Side chain changes in a minibinder against a RelE/ParE family toxin

The target is a RelE/ParE family toxin from a type II toxin-antitoxin system of Bacteroidota, or possibly one domain of it. Its sequence is: MKNFGIRIDPMAIADIQKITIWYNQKQKMLGKSFQDTTIKQISKLAKAPNSYAIHYNEIRCMLVKKFPYMVHFYINEKLGFVEVLAVISTHRSPKIWEVKTERN

The starting design is a helical minibinder of 78 residues: MSEEEIIKKQIKGVKKVAEEFEKDSKMSPEEFNNALHEALGGKGKKPSKEVAKVLVRIAASSGHPELVDLIFEFLDSN

This is the structural model for those sequences.
């Protein structure tokens, strides 16, 4: 089993920091819990990042446990790295209001 | 036009569509989706990885949950 290197885009680091600050404003230590969980899960992508399905354009998503956030990442197979692109809230509004004809 | 120039034009186009949505939320999901397709040069064209990364960053930086949903519906569908 081959470990991939982990590279976190500076913009994704900023995403994590912004979300951490937001959670700490809600409750002491909640942001630390989010940050620790997120970083731990990102580090585990080294082992089997291909186990996450491609969602779009070679980009894969991993849900942050217990938090409504997804880590968006890309696998650079040539160089053997996972590249973390963004950390984004799982949206809470109704899934696209008008769904019946959005496809085609 | 080079592939790089086409991608840069597409990036400008998708940014403009997202900005127009944020200015005026009257755009329907179908209208937004069609506008993104127009920015890519028409339906049946998939966004490049470079364009998809830009859309992902727009979603990540957006304070508009509806815009985030529309971006990911577009990406998931193409």
């Amino acid at each position: 089993m081959k470990n991939f290197g982990i590279r976190i885009d500076p913009m994704a680091i900023a995403d994590i920091q912004k979300i951490t600050i937001w959670y700490n404003q809600k409750q002491k230590m909640l942001g630390k819990s989010f940050q620790d969980t997120t970083i731990k899960q990102i580090s585990k992508l080294a082992k089997a990042p291909n186990s996450y399905a491609i969602h779009y354009n070679e980009i894969r998503c991993m849900l942050v446990k217990k938090f409504p956030y997804m880590v968006h990442f890309y696998i650079n197979e040539k160089l053997g790295f996972v590249e973390v692109l963004a950390v984004i809230s799982t949206h809470r509004s109704p899934k696209i209001w008008e769904v019946k004809t959005e496809r085609n | 036009m080079s592939e790089e120039e086409i991608i840069k034009k597409q990036i400008k186009g998708v940014k403009k569509v997202a900005e127009e949505f944020e200015k005026d939320s009257k755009m329907s999901p179908e209208e937004f989706n069609n506008a993104l397709h127009e920015a890519l040069g028409g339906k049946g064209k998939k966004p490049s990885k470079e364009v998809a990364k830009v859309l992902v960053r727009i979603a990540a930086s957006s304070g508009h949950p509806e815009l985030v949903d529309l971006i990911f519906e577009f990406l998931d569908s193409n």

The site on the toxin includes strand residues His72, Tyr74, Glu83, Leu85 and Ile88, helical residues Met11 and Asp15, a loop from His55 to Ile59, and another loop bearing Arg92 and Ser93. The binder meets it mainly with its third and fourth helices.

All structures and binding effects here are computed rather than measured, and may be mistaken. Each variant makes one change to the baseline, the best design so far, and is compared with it.

Glycine in place of the binder's Ala60, in helix 3, is predicted to leave binding about the same. Alanine's methyl group rests on the toxin's Ile88, which glycine only grazes. Meanwhile the binder's Val56 picks up the toxin's His72, and its Arg57 switches salt bridge partners from the toxin's Asp15 to Asp9. These adjustments may offset the missing methyl.

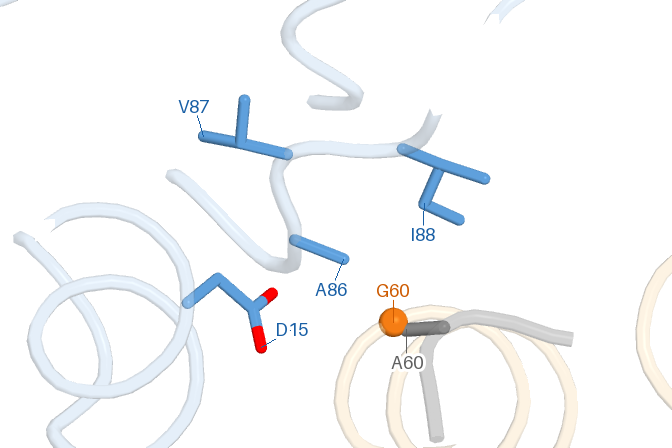
Glycine (orange) in place of Ala60 (gray), with the toxin's Asp15, Ala86, Val87 and Ile88 in blue. These views use one predicted model apiece and draw its polar contacts as dashes; the discussion ignores those that don't recur across predictions.

Isoleucine in place of Pro29, in the binder's helix 2, is computed to be neutral. Neither residue keeps up any contact with the toxin.

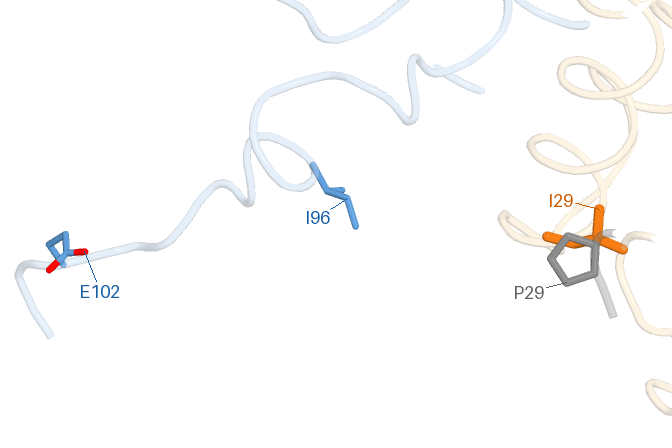
Isoleucine in place of Pro29, with the toxin's Ile96 and Glu102.

Lysine in place of Arg57, in helix 3, is predicted to diminish binding sharply. The arginine lies against the toxin's Met11 and forms a salt bridge with its Asp15, while the variant cannot be placed reliably on the target. Lysine keeps the positive charge, so arginine's reach and its broad, hydrogen-bonding guanidinium group probably matter too.

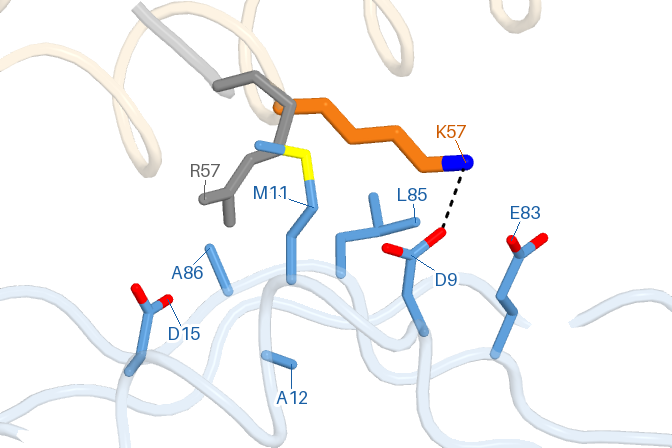
Lysine in place of Arg57, with toxin residues including Met11, Asp15 and Leu85.

With glutamate in place of Ala59, also in helix 3, the design is predicted to bind far worse. The alanine has no lasting contact to lose, and the variant has no dependable binding arrangement, so contacts do not explain the result. A larger, charged residue may disturb the binder's own packing.

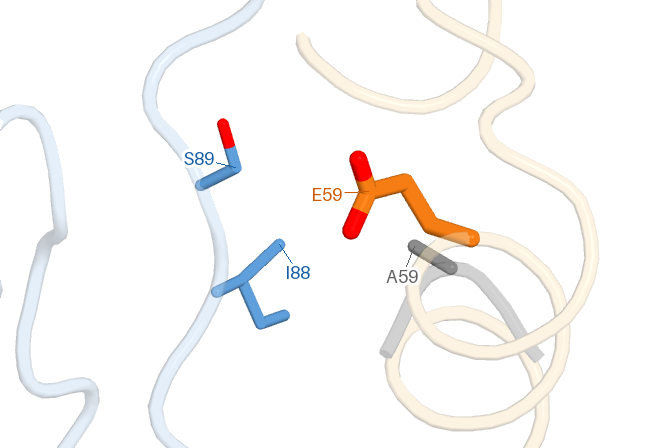
Glutamate in place of Ala59, overlaid on the baseline complex, with the toxin's Ile88 and Ser89.

Isoleucine in place of the binder's Arg57 is expected to hurt badly. No convincing complex emerges. A short, branched hydrocarbon might still touch the toxin's Met11, but it cannot pair with the charge on its Asp15.

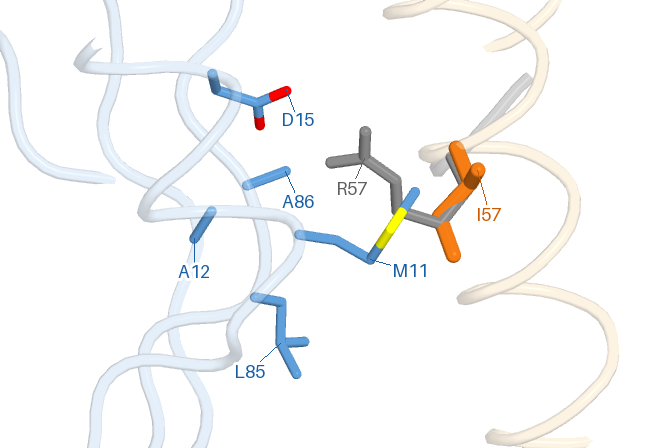
Isoleucine in place of Arg57, overlaid on the baseline complex, with the toxin's Met11, Asp15 and Leu85.

Tyrosine in place of the binder's Val56, in helix 3, is computed to be strongly unfavorable. The compact valine nestles against the toxin's Tyr56, and after the change the binder's position is uncertain. The space may suit valine's size too closely to admit an aromatic ring.

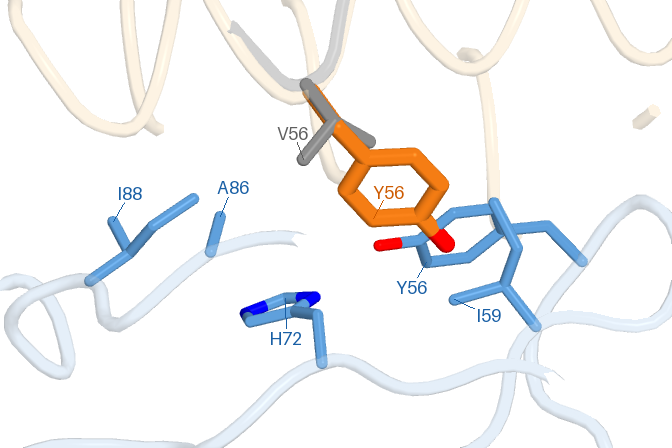
Tyrosine in place of Val56, overlaid on the baseline complex, with the toxin's Tyr56, His72 and Ile88.

Phenylalanine in place of Ser77, near the end of helix 4, makes little difference to predicted binding. Neither side chain engages the target steadily. Elsewhere the binder's Lys49 gains contact with the toxin's Glu58, to no evident benefit.

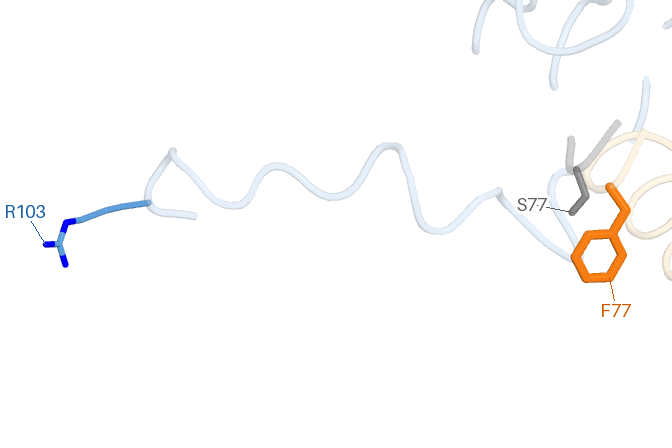
Phenylalanine in place of Ser77, with the toxin's Arg103.

Methionine in place of Glu73, also in helix 4, is expected neither to help nor to hurt. A charged side chain becomes a hydrophobic one, but both lack a consistent partner on the toxin.

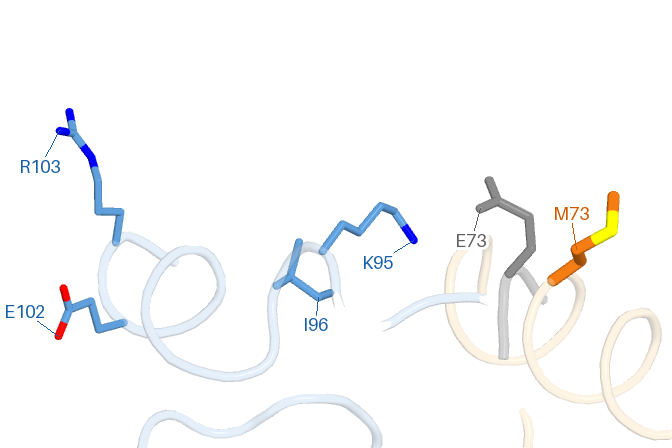
Methionine in place of Glu73, with the toxin's Lys95, Ile96, Glu102 and Arg103.

Glycine in place of Asp69, in helix 4, is predicted to diminish binding greatly. The aspartate hydrogen-bonds to the toxin's Ser93, whereas the variant has no well-defined place on the target. Glycine has no side chain to make that bond and may also loosen the helix.

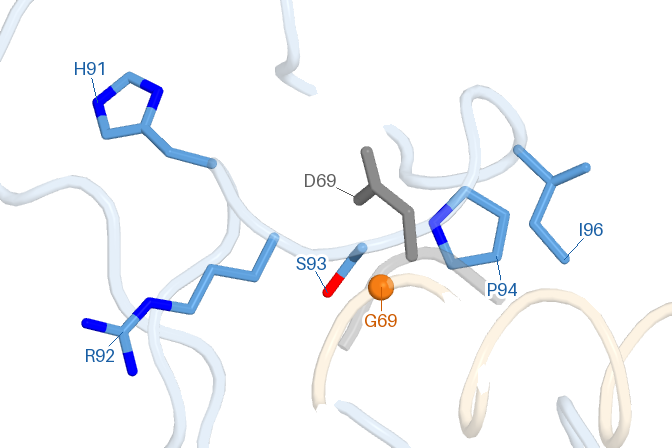
Glycine in place of Asp69, with toxin residues including Arg92 and Ser93.

The variant with tyrosine in place of the binder's Phe72, in helix 4, is predicted to bind much worse. The phenyl ring sits among the toxin's Tyr56, His72 and Ile88. Tyrosine adds only a hydroxyl, yet the complex becomes uncertain, which suggests that this spot lacks either room or a polar partner for it.

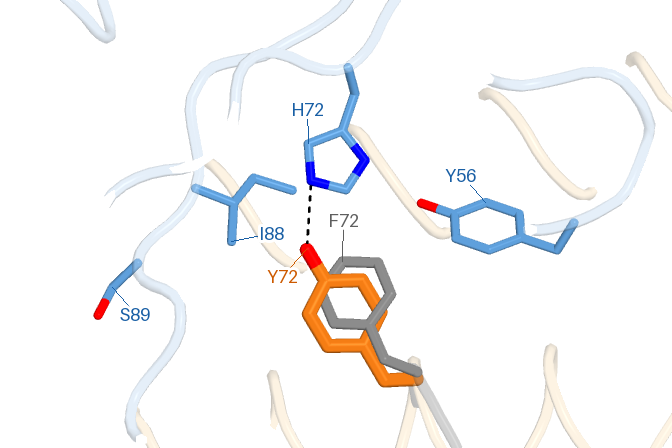
Tyrosine in place of Phe72, with the toxin's Tyr56, His72, Ile88 and Ser89.

Leucine in place of the binder's Asp69 is computed to be highly unfavorable. Its side chain cannot hydrogen-bond to the toxin's Ser93, and no reliable complex results. Leucine suits helices well, so the loss of the carboxylate is a likelier common cause for the glycine and leucine results than helix stability.

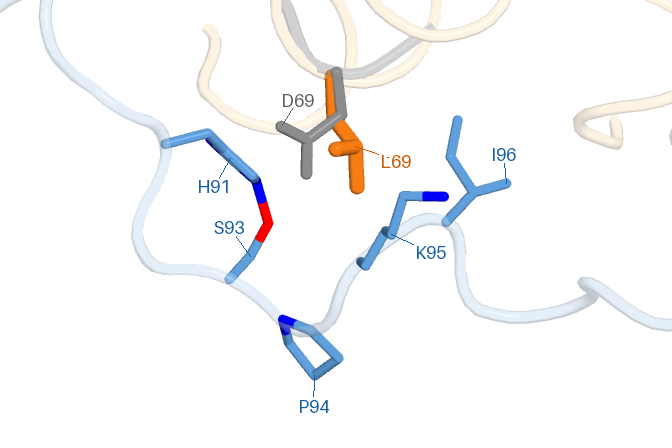
Leucine in place of Asp69, overlaid on the baseline complex, with the toxin's His91, Ser93 and Ile96.

Glutamate in place of Asp76, in helix 4, is predicted to boost binding. Aspartate only brushes the toxin's His55 and Tyr56, while glutamate settles against that tyrosine. The charge is unchanged, so the reach of one extra methylene probably accounts for the gain. This variant becomes the baseline.

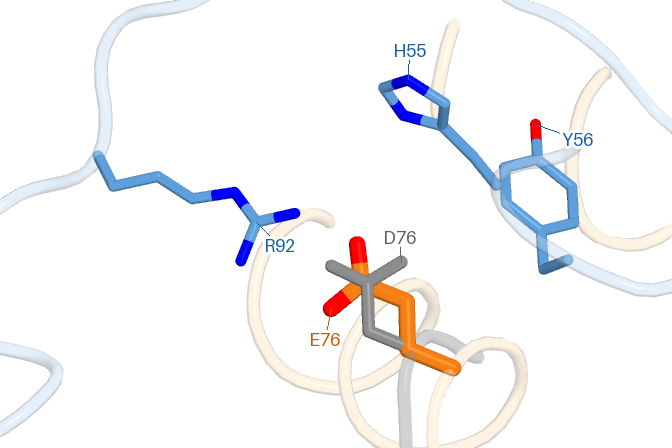
Glutamate in place of Asp76, with the toxin's His55, Tyr56 and Arg92.

With leucine in place of Lys49, in helix 3, the design is predicted to bind better. In the baseline, the lysine forms a salt bridge with the toxin's Glu58 and leans on its Tyr74. Leucine gives up the bridge, keeps Tyr74 and adds the toxin's Ile59. Covering this hydrophobic patch seems to be worth more than the charge pair. Leu49 joins Glu76 in the baseline.

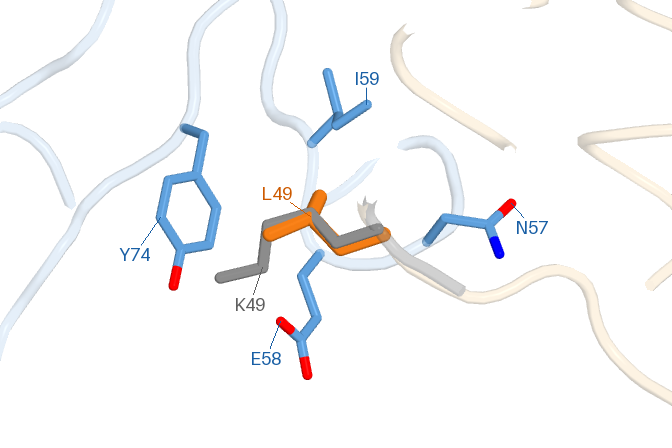
Leucine in place of Lys49, with the toxin's Asn57, Glu58, Ile59 and Tyr74.

Glutamine in place of the binder's Asp69 is expected to hurt a great deal. In this baseline the aspartate lies against the toxin's Arg92, and so does glutamine, so the contacts alone give no explanation. A short, negatively charged side chain may suit the neighboring arginine better than a longer, neutral amide.

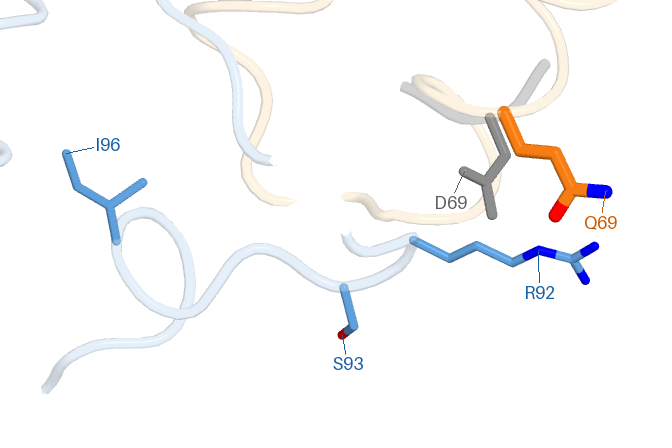
Glutamine in place of Asp69, with the toxin's Arg92, Ser93 and Ile96.

Tyrosine in place of Leu75, in helix 4, is computed to be very unfavorable. Both residues press on the toxin's Tyr56, so no lost contact accounts for it. The rigid, larger ring may simply fit less well than leucine.

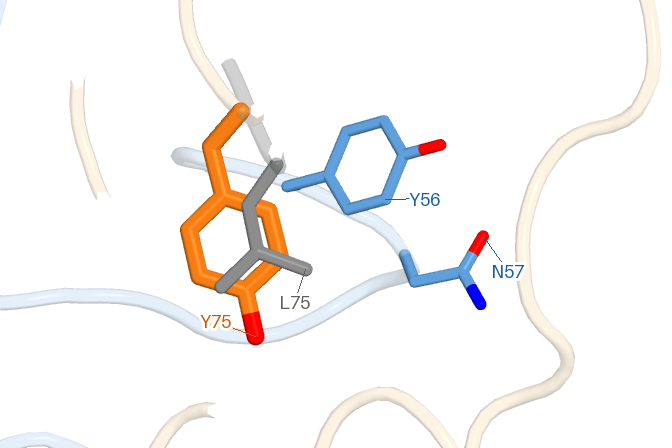
Tyrosine in place of Leu75, with the toxin's Tyr56 and Asn57.

Alanine in place of the binder's Val56 is predicted to diminish binding steeply. It trims away much of the side chain that meets the toxin's Tyr56, and the binder no longer has a clear placement. Together with the tyrosine variant at this position, this suggests a space that must be filled but not overfilled.

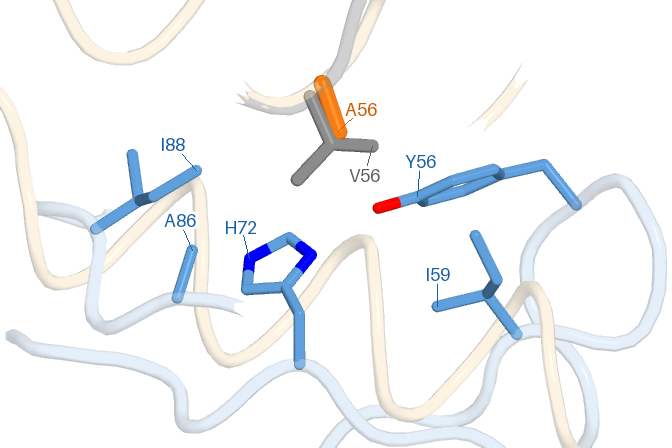
Alanine in place of Val56, overlaid on the baseline complex, with the toxin's Tyr56, Ile59 and His72.

Isoleucine in place of Glu66, in helix 4, leaves predicted binding essentially unchanged. Neither residue stays in touch with the toxin. The contact between the binder's Glu76 and the toxin's Tyr56, which is not steady in the current baseline, returns without a clear gain.

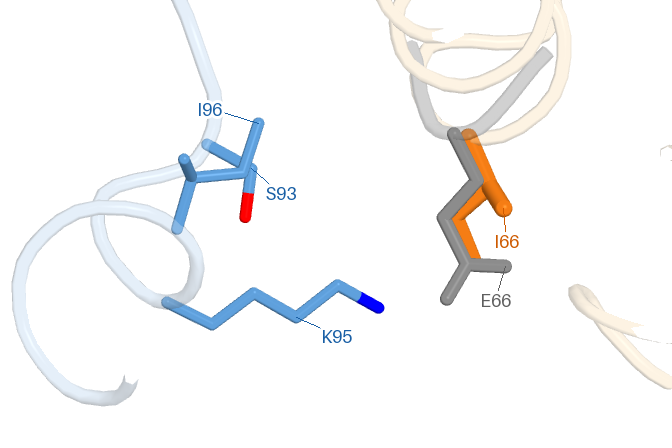
Isoleucine in place of Glu66, with the toxin's Ser93, Lys95 and Ile96.

Phenylalanine in place of the binder's Leu49 is computed to be about neutral. The ring covers the toxin's Ile59 and Tyr74 as leucine does, while a salt bridge from the binder's Lys53 to the toxin's Glu83 is lost. The patch appears to accept either hydrophobic shape, and leucine stays.

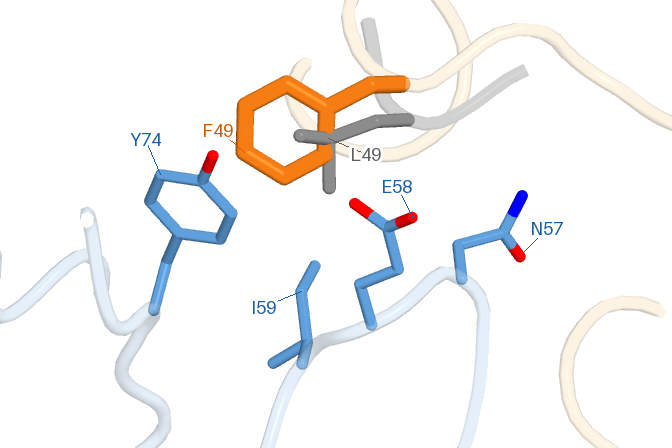
Phenylalanine in place of Leu49, with the toxin's Asn57, Glu58, Ile59 and Tyr74.

With tryptophan in place of the binder's Arg57, the design is predicted to bind far worse. In the baseline, arginine touches the toxin's Met11, pairs with its Asp15 and hydrogen-bonds to the backbone of its Met11 and Leu85. Tryptophan lies against Met11 and Leu85 and keeps the Leu85 bond, but loses the other bond and the salt bridge. New contacts from the binder's Glu73 to the toxin's Trp97, and from its Glu76 to the toxin's Arg92, apparently do not compensate.

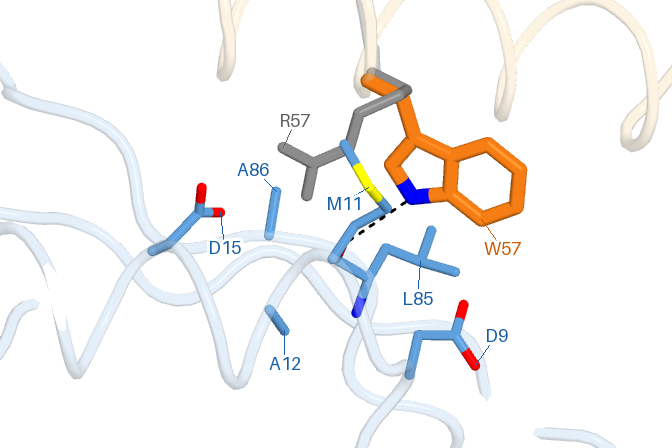
Tryptophan in place of Arg57, with toxin residues including Met11, Asp15 and Leu85.

The best design of the series carries glutamate in place of Asp76 and leucine in place of Lys49. It is predicted to bind far better than the start, with a confidently modelled interface. Its sequence is: MSEEEIIKKQIKGVKKVAEEFEKDSKMSPEEFNNALHEALGGKGKKPSLEVAKVLVRIAASSGHPELVDLIFEFLESN

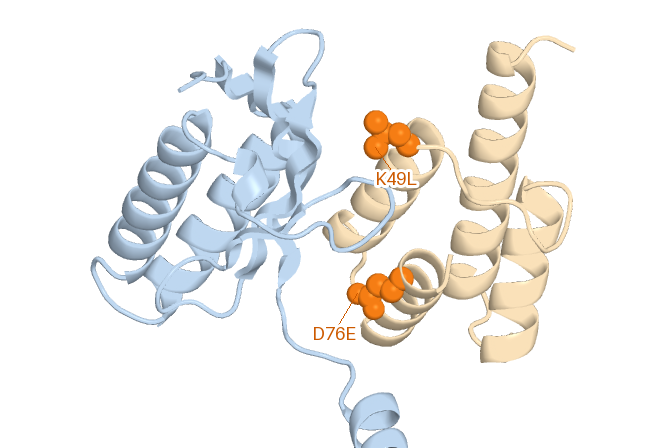
The whole final complex, with the toxin in pale blue, the binder in pale orange, and the binder's Leu49 and Glu76 as orange spheres.

The predictions favor a binder that surrounds the toxin's Tyr56 with closely fitted hydrophobic side chains: valine at binder position 56, leucine at 75, and phenylalanine at 72, which also reaches the toxin's His72 and Ile88. At binder position 49 they favor leucine or phenylalanine over the toxin's Ile59 and Tyr74. At 76 they prefer glutamate to aspartate, although its contact with the toxin's Tyr56 comes and goes.

Two polar binder residues appear just as important: Arg57, which joins the toxin's Asp15 and nearby backbone, and Asp69, beside the toxin's Arg92 and Ser93. The binder's Pro47 and Ala52 also meet the toxin's Asn57, and its Lys53 meets the toxin's Glu83 and Leu85, but no variant tests them.

On the binder, the predictions argue against replacing Arg57, even with lysine, removing the charge of Asp69, shrinking Val56, putting glutamate at 59, or putting tyrosine at 56, 72 or 75. Glycine at 60 is tolerated, as are the hydrophobic residues tried at 29, 66, 73 and 77, but none of these is expected to improve binding.